# A Nanobody Against an AlpA Family Phage Regulatory Protein

An aromatic phenylalanine lies amid the largely helical site considered here, on an AlpA family phage regulatory protein from Pseudomonadales.

Target: MNSDQEIIRLSELPRLFSVSKSSIYVWIKQGLLPRPFRLGIGCSAMLRSEVHDILCFYASCPTLEEKRAFIANLPSQQAQRR

Starting nanobody: EVQLVESGGGLVQPGGSLRLSCAASGYTFSSAGHGWYRQAPGKGREFVAAIFRTGNIFYADSVKGRFTISRDNSKNTVYLQMNSLRAEDTAVYYCAAQTLDGGVSIYWGQGTQVTVSS

Co-folded model of the target and the binder:
Amino acid sequence: MNSDQEIIRLSELPRLFSVSKSSIYVWIKQGLLPRPFRLGIGCSAMLRSEVHDILCFYASCPTLEEKRAFIANLPSQQAQRR
Amino acid sequence: EVQLVESGGGLVQPGGSLRLSCAASGYTFSSAGHGWYRQAPGKGREFVAAIFRTGNIFYADSVKGRFTISRDNSKNTVYLQMNSLRAEDTAVYYCAAQTLDGGVSIYWGQGTQVTVSS
């Protein structure tokens, strides 16, 4: 895939999810979005492929429990749980 | 026009197997996420399994190890192989497609009845 960006910066998430920036931080804290990885001081991001999968999954209006289970099982989060 | 047509439902004994199919048309199949959901009488819709355009797969805990989702991009079809069926699996099973084309859209099939009883 010839993508110019393989990551999505946290600053882009409010637009992609159509929610406030504060909602993004609350959702991360509550396990409803993956923990971002750091690119540097004040710079955090998520994998584009995972954000895409999250948007698709959330379109089906899953329960909070289903969302948390989905996020916990993302490849990026499985590695962190070890 | 997006269409999703489920088939393969029926009556089966506990411990038995069924394979559901979902024939899709009207969108770029290989670029979408797909899933199976179910709704038992008197209950809300429950997530069962999903397969995303990347090939990533996710199962509900209640079906993990018993159900297998798969797809065939050449036939625009999503499958759900259901093994070791239990009475609690009785429900109408719905196929869904999730597209990201200027926004997030979800499309639903009509559903197919699965009944597990002795």

All structures and effects on binding below came from computation, not from experiments. Residues are numbered sequentially along each chain, not by an antibody scheme.

That phenylalanine, target Phe57, was contacted by the nanobody's framework Phe47 and by Phe52 and Phe58 of its CDR2 loop. CDR3 lay against the neighboring target residues His52, Leu55, Cys56, Ala59 and Ser60. Every mutation was made in the nanobody, and each mutant was built on and compared with the best design so far.

## The CDR2 and CDR3 loops

Phe52Ser/Leu100Arg changed both loops. Phe52 had rested against target Asp53, Cys56, Phe57 and Phe70, and Leu100 against target His52 and Cys56. The mutant was predicted to bind far worse and could not be placed reliably. Losing nonpolar surface probably hurt, though either mutation could have been responsible.

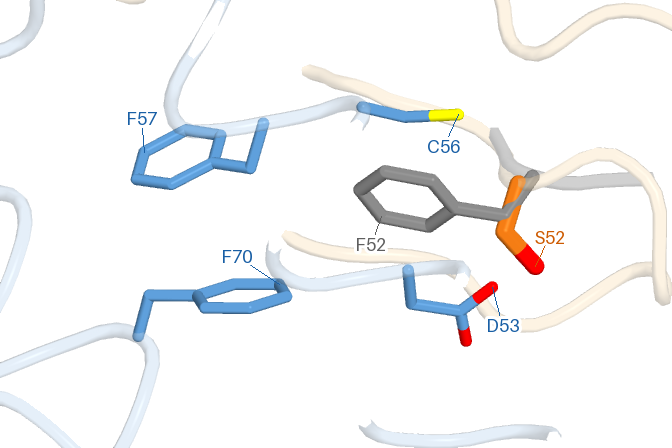
Phe52Ser overlaid on the earlier pose, with the old side chain gray, the new one orange, and target Asp53, Cys56, Phe57 and Phe70 blue. Dashes in these pictures mark polar contacts in a single prediction; some don't hold up in repeat predictions, and the text doesn't count them.

Asn56Gln lengthened a CDR2 side chain that only grazed target Asp53. It was predicted to destabilize the complex greatly, leaving the binding geometry uncertain. The contacts did not explain so large an effect.

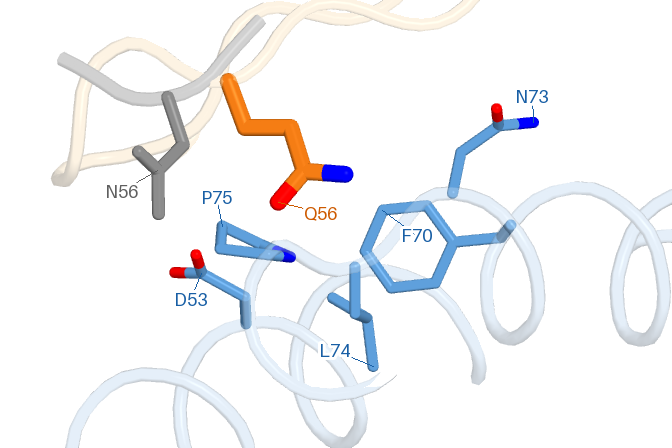
Asn56Gln near target Asp53, Phe70, Asn73, Leu74 and Pro75.

Asp101Gly removed a CDR3 carboxylate that had no lasting contact with the target. Predicted binding was essentially unchanged, and Asp101 was kept. Glycine made no steady contact either, suggesting that this position lay outside the interface.

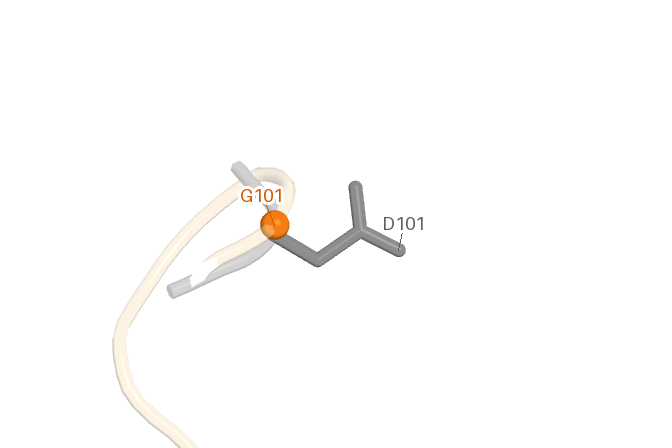
Asp101Gly, with no target residue close enough to draw.

## The aromatic cluster

Phe52Val put a small, branched side chain in place of the ring beside target Phe57 and Phe70. This mutant was predicted to bind much more weakly, with no dependable pose. Valine is nonpolar but probably could not span the same surface.

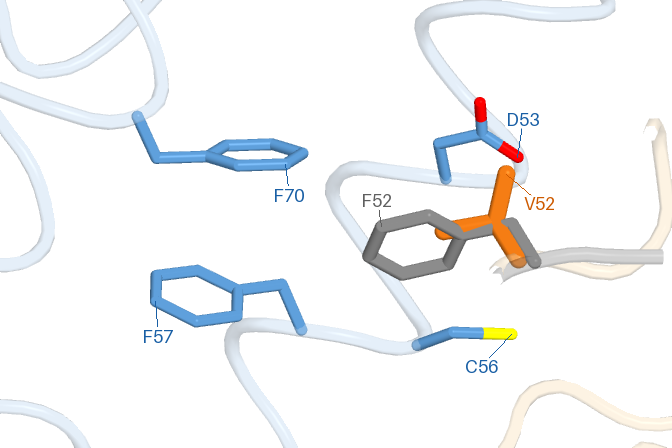
Phe52Val overlaid on the earlier pose, with target Asp53, Cys56, Phe57 and Phe70.

Phe52Asn/Phe58His replaced that ring together with Phe58, which lay against target Phe57, Ala69, Phe70 and Asn73. The pair was predicted to destabilize the complex severely, and no clear arrangement emerged. Polar side chains were presumably poor partners for the target's phenylalanines.

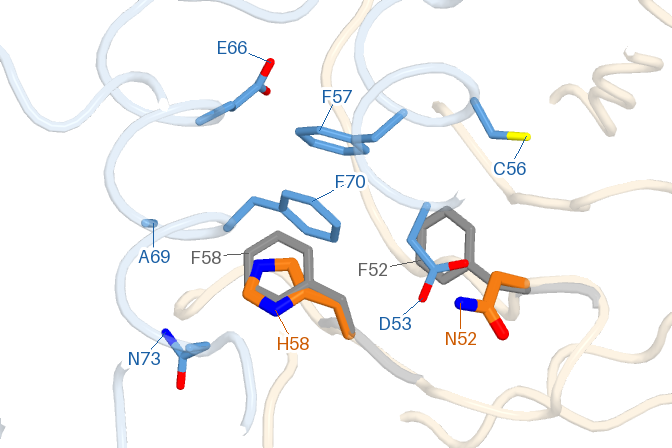
Phe52Asn/Phe58His overlaid on the earlier pose, with target Asp53, Cys56, Phe57, Glu66, Ala69, Phe70 and Asn73.

Phe52Ile placed a larger aliphatic residue at the contact with target Phe57 and Phe70. It was predicted to bind far worse, and its position remained uncertain. Taken with valine, this suggested that hydrophobicity was insufficient and that the ring's size or flat shape mattered.

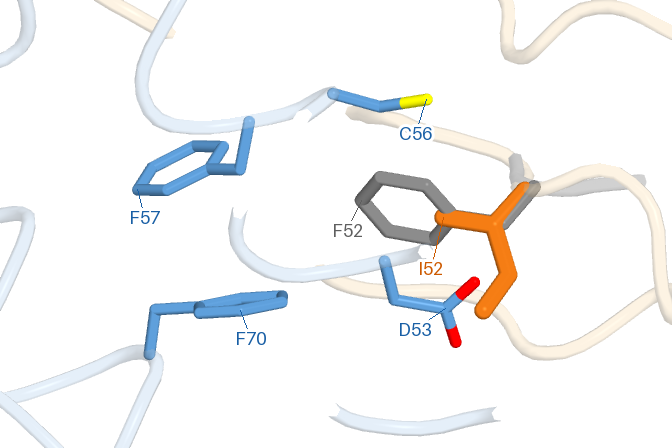
Phe52Ile overlaid on the earlier pose, with target Asp53, Cys56, Phe57 and Phe70.

## The polar edge and the flanking contacts

Thr54Ser/Asn56Arg altered two CDR2 residues that brushed target Asp53, with Thr54 also grazing target Ser49. The mutant was predicted to bind more tightly and became the best design so far. Arg56 formed a salt bridge with target Asp53 and leaned on target Pro75, while Ser54 still brushed Asp53. Framework Arg45 lost its hydrogen bond to the target Ser60 backbone. Charge pairing was a plausible benefit, but neither mutation had been isolated.

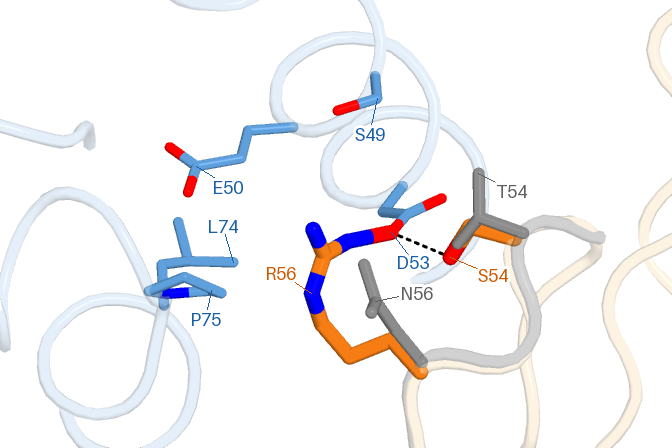
Thr54Ser/Asn56Arg with target Ser49, Glu50, Asp53, Leu74 and Pro75.

Ser54Pro/Ile106Leu changed the serine near target Asp53 and a CDR3 isoleucine resting on target Ala59 and Ser60. The design was predicted to bind much more weakly and had no trustworthy pose. Proline may have distorted CDR2, or leucine's different branching may have fitted poorly.

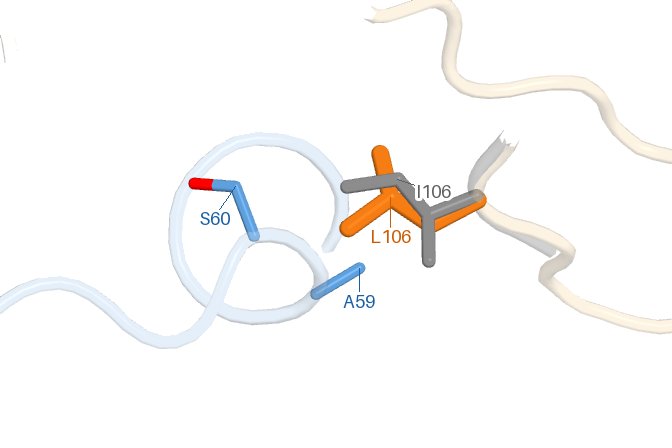
Ile106Leu overlaid on the earlier pose, with target Ala59 and Ser60.

Phe58Leu/Leu100Gly trimmed side chains facing target Phe57 and Phe70 on one side and target His52 and Cys56 on the other. Together they were predicted to destabilize the complex greatly, and the nanobody could not be placed with confidence. Both reduced the nonpolar surface available for burial, a likely cause.

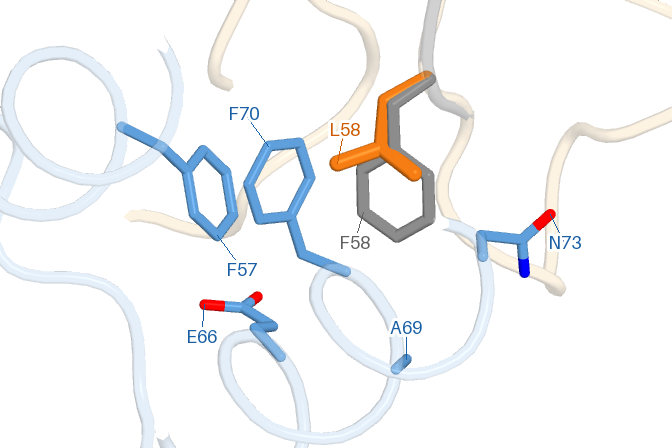
Phe58Leu overlaid on the earlier pose, with target Phe57, Glu66, Ala69, Phe70 and Asn73.

Arg53Lys/Ile106Lys replaced a CDR2 arginine hydrogen-bonded to target His52 and the isoleucine on target Ala59 and Ser60. This mutant was predicted to bind worse. Lys53 still touched His52 but lost the hydrogen bond. Lys106 lay against Ala59 and bonded to its backbone, and CDR3 Gln98 gained a hydrogen bond to Ser60. These gains may not have repaid the lost bond or the cost of partly burying a charge.

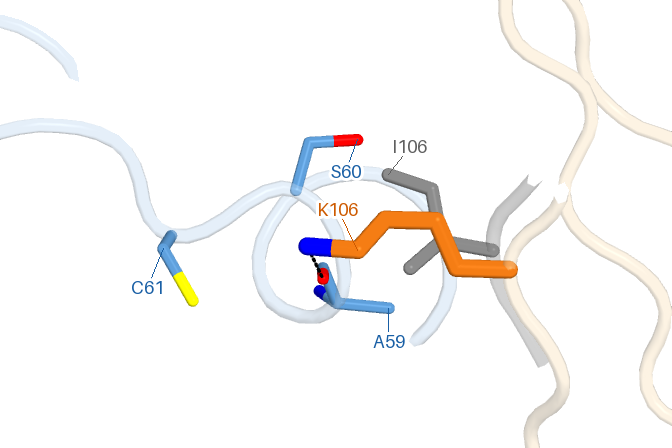
Ile106Lys with target Ala59, Ser60 and Cys61.

Ile106Val shortened the same isoleucine over target Ala59 and Ser60 by one carbon. It was predicted to stabilize the complex and was carried forward. Valine touched Ala59, and Gln98 again bonded to target Ser60. Since that bond had also appeared in the preceding mutant, a compact nonpolar fit was perhaps the better explanation.

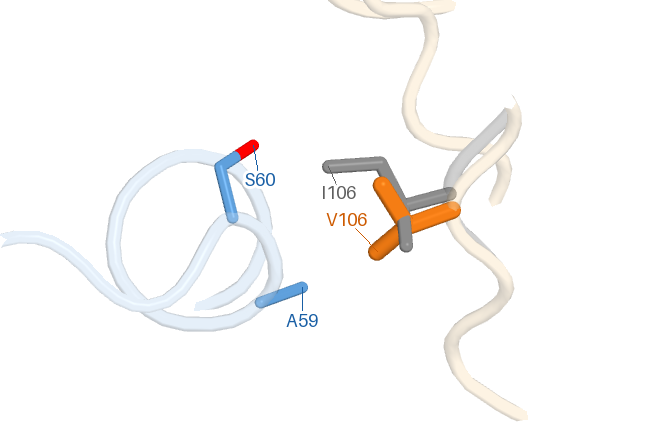
Ile106Val with target Ala59 and Ser60.

Arg56Ser replaced the residue that paired with target Asp53 and touched target Pro75. The mutant was predicted to bind about equally well, and arginine was retained. Serine only skimmed Asp53, so the salt bridge apparently added little net benefit, as is common where water competes for the charges.

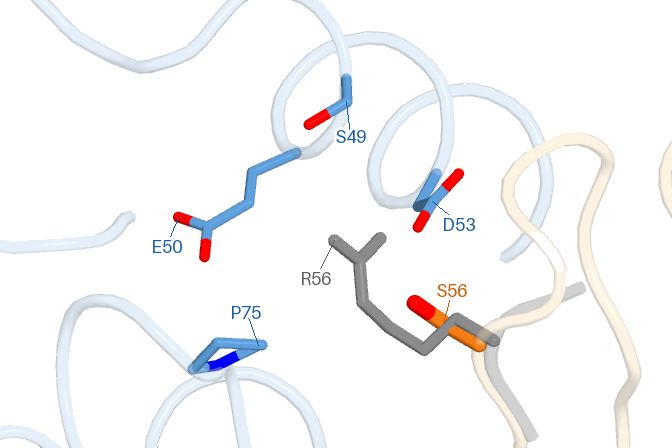
Arg56Ser with target Ser49, Glu50, Asp53 and Pro75.

## The helix face around target Cys56

Arg53Ser/Gln98Met changed the hydrogen-bond partners of target His52 and Ser60, respectively; Gln98 had also touched target Cys56. Predicted binding held about level, and neither mutation was kept. Ser53 made no lasting contact, whereas Met98 lay against Cys56 and Ser60. Nanobody Leu100 also reached target Leu55, and Val104 reached target Ala59. Either the hydrogen bonds mattered little or the added packing offset their loss.

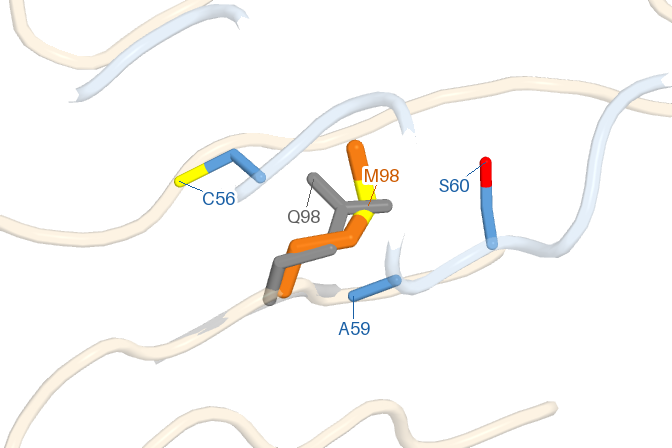
Gln98Met with target Cys56, Ala59 and Ser60.

Phe58Tyr/Gln98Arg added a hydroxyl to the ring beside target Phe57 and Phe70, and a charge where glutamine met target Cys56 and Ser60. The mutant was predicted to bind far worse, without a reliable pose. Either group might have been crowded or stripped of water unfavorably.

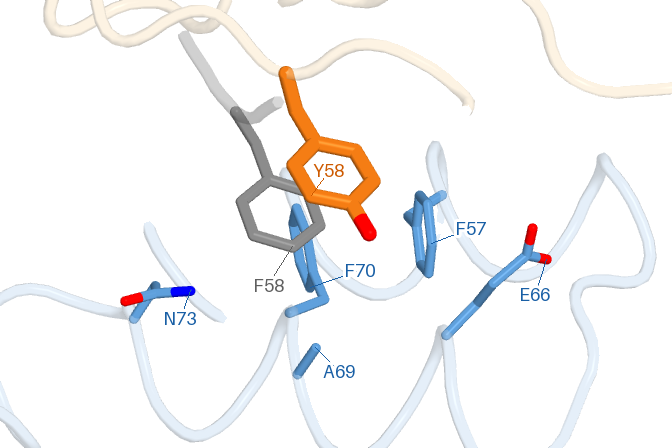
Phe58Tyr with target Phe57, Glu66, Ala69, Phe70 and Asn73.

Gly33Ala/Leu100Met combined a change at a CDR1 glycine lacking steady contacts with one at the leucine on target His52 and Cys56. The pair was predicted to bind more tightly and became the best design so far. Ala33 touched target Cys56, and Met100 spanned target His52, Leu55 and Cys56. Val104 gained contact with target Ala59, while Phe52 lost contact with Cys56 and Gln98 lost its bond to target Ser60. The added methyl and flexible methionine probably covered the helix better, though their contributions could not be separated.

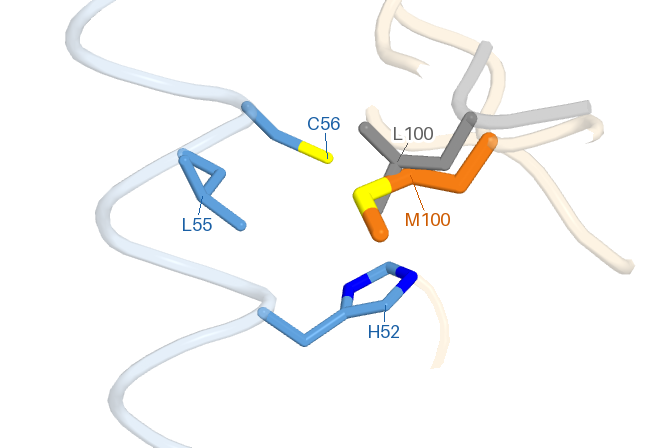
Leu100Met with target His52, Leu55 and Cys56.

## CDR2 against target Asp53 and Phe57

Phe52Met/Arg53Thr replaced the ring now touching target Asp53, Phe57 and Phe70, along with the arginine bonded to target His52. The mutations were predicted to destabilize the complex sharply, leaving its geometry unresolved. Because an earlier mutant had tolerated serine at position 53, loss of the ring was the likelier cause.

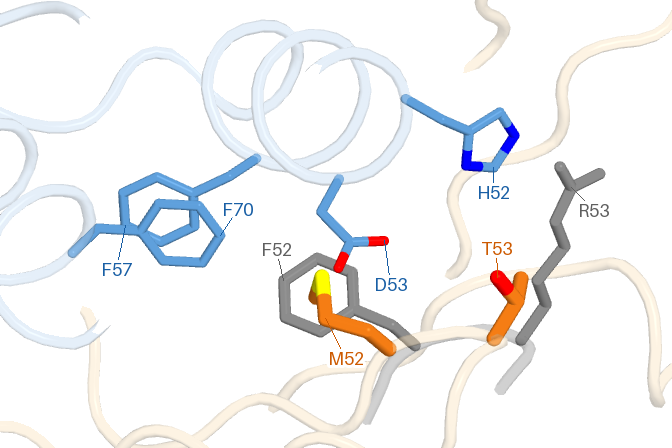
Phe52Met/Arg53Thr with target His52, Asp53, Phe57 and Phe70.

Phe52Gln/Phe58Ile exchanged both CDR2 rings that met target Phe57 and Phe70. This design was predicted to bind much more weakly and could not be positioned reliably. Presumably neither an amide nor a branched chain reproduced the aromatic packing.

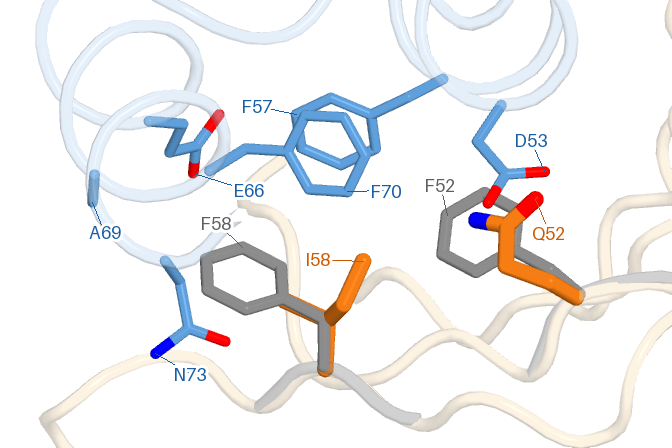
Phe52Gln/Phe58Ile overlaid on the earlier pose, with target Asp53, Phe57, Glu66, Ala69, Phe70 and Asn73.

Phe52Lys/Arg56Asn put a charge at the contact with target Phe57 and Phe70 and reverted the arginine paired with target Asp53. The mutant was predicted to bind far worse, with no credible pose. Asparagine had been accommodated in the starting design, so lysine among the aromatic rings was the more probable cause.

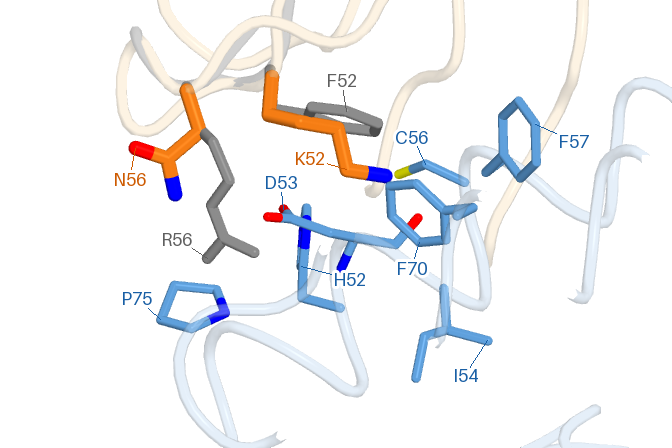
Phe52Lys/Arg56Asn overlaid on the earlier pose, with target His52, Asp53, Ile54, Cys56, Phe57, Phe70 and Pro75.

## The whole interface

The best design overall carried Gly33Ala/Thr54Ser/Asn56Arg/Leu100Met/Ile106Val. It was predicted to bind far better than the starting nanobody, and its interface was modelled with confidence.

Final nanobody: EVQLVESGGGLVQPGGSLRLSCAASGYTFSSAAHGWYRQAPGKGREFVAAIFRSGRIFYADSVKGRFTISRDNSKNTVYLQMNSLRAEDTAVYYCAAQTMDGGVSVYWGQGTQVTVSS

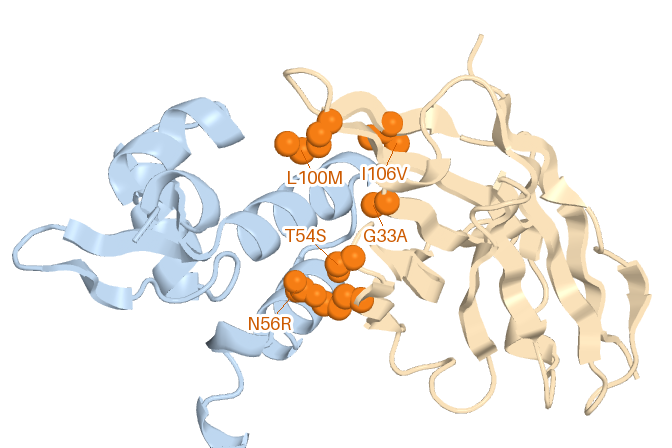
The final complex, with the target pale blue, the nanobody pale orange and side chains that differ from the start as orange spheres.

The predictions favored phenylalanines at nanobody positions 52 and 58, against target Phe57 and Phe70. The evidence was firmest for position 52, since position 58 was never changed alone. Framework Phe47 and Tyr37 flanked this core, contacting target Phe57 and Ser60 respectively, but were not varied.

Along target His52, Leu55, Cys56 and Ala59, the predictions favored close nonpolar packing: alanine at nanobody position 33 together with methionine at 100, and compact valine at 106. Near target Asp53, position 56 accepted arginine or serine, both alongside serine at 54.

On the same predictions, a binder should avoid losing either CDR2 ring and avoid glutamine at 56. Proline at 54 and positive charges at 98, 100 or 106 also appeared only in mutants predicted to bind worse, although each came with a second mutation.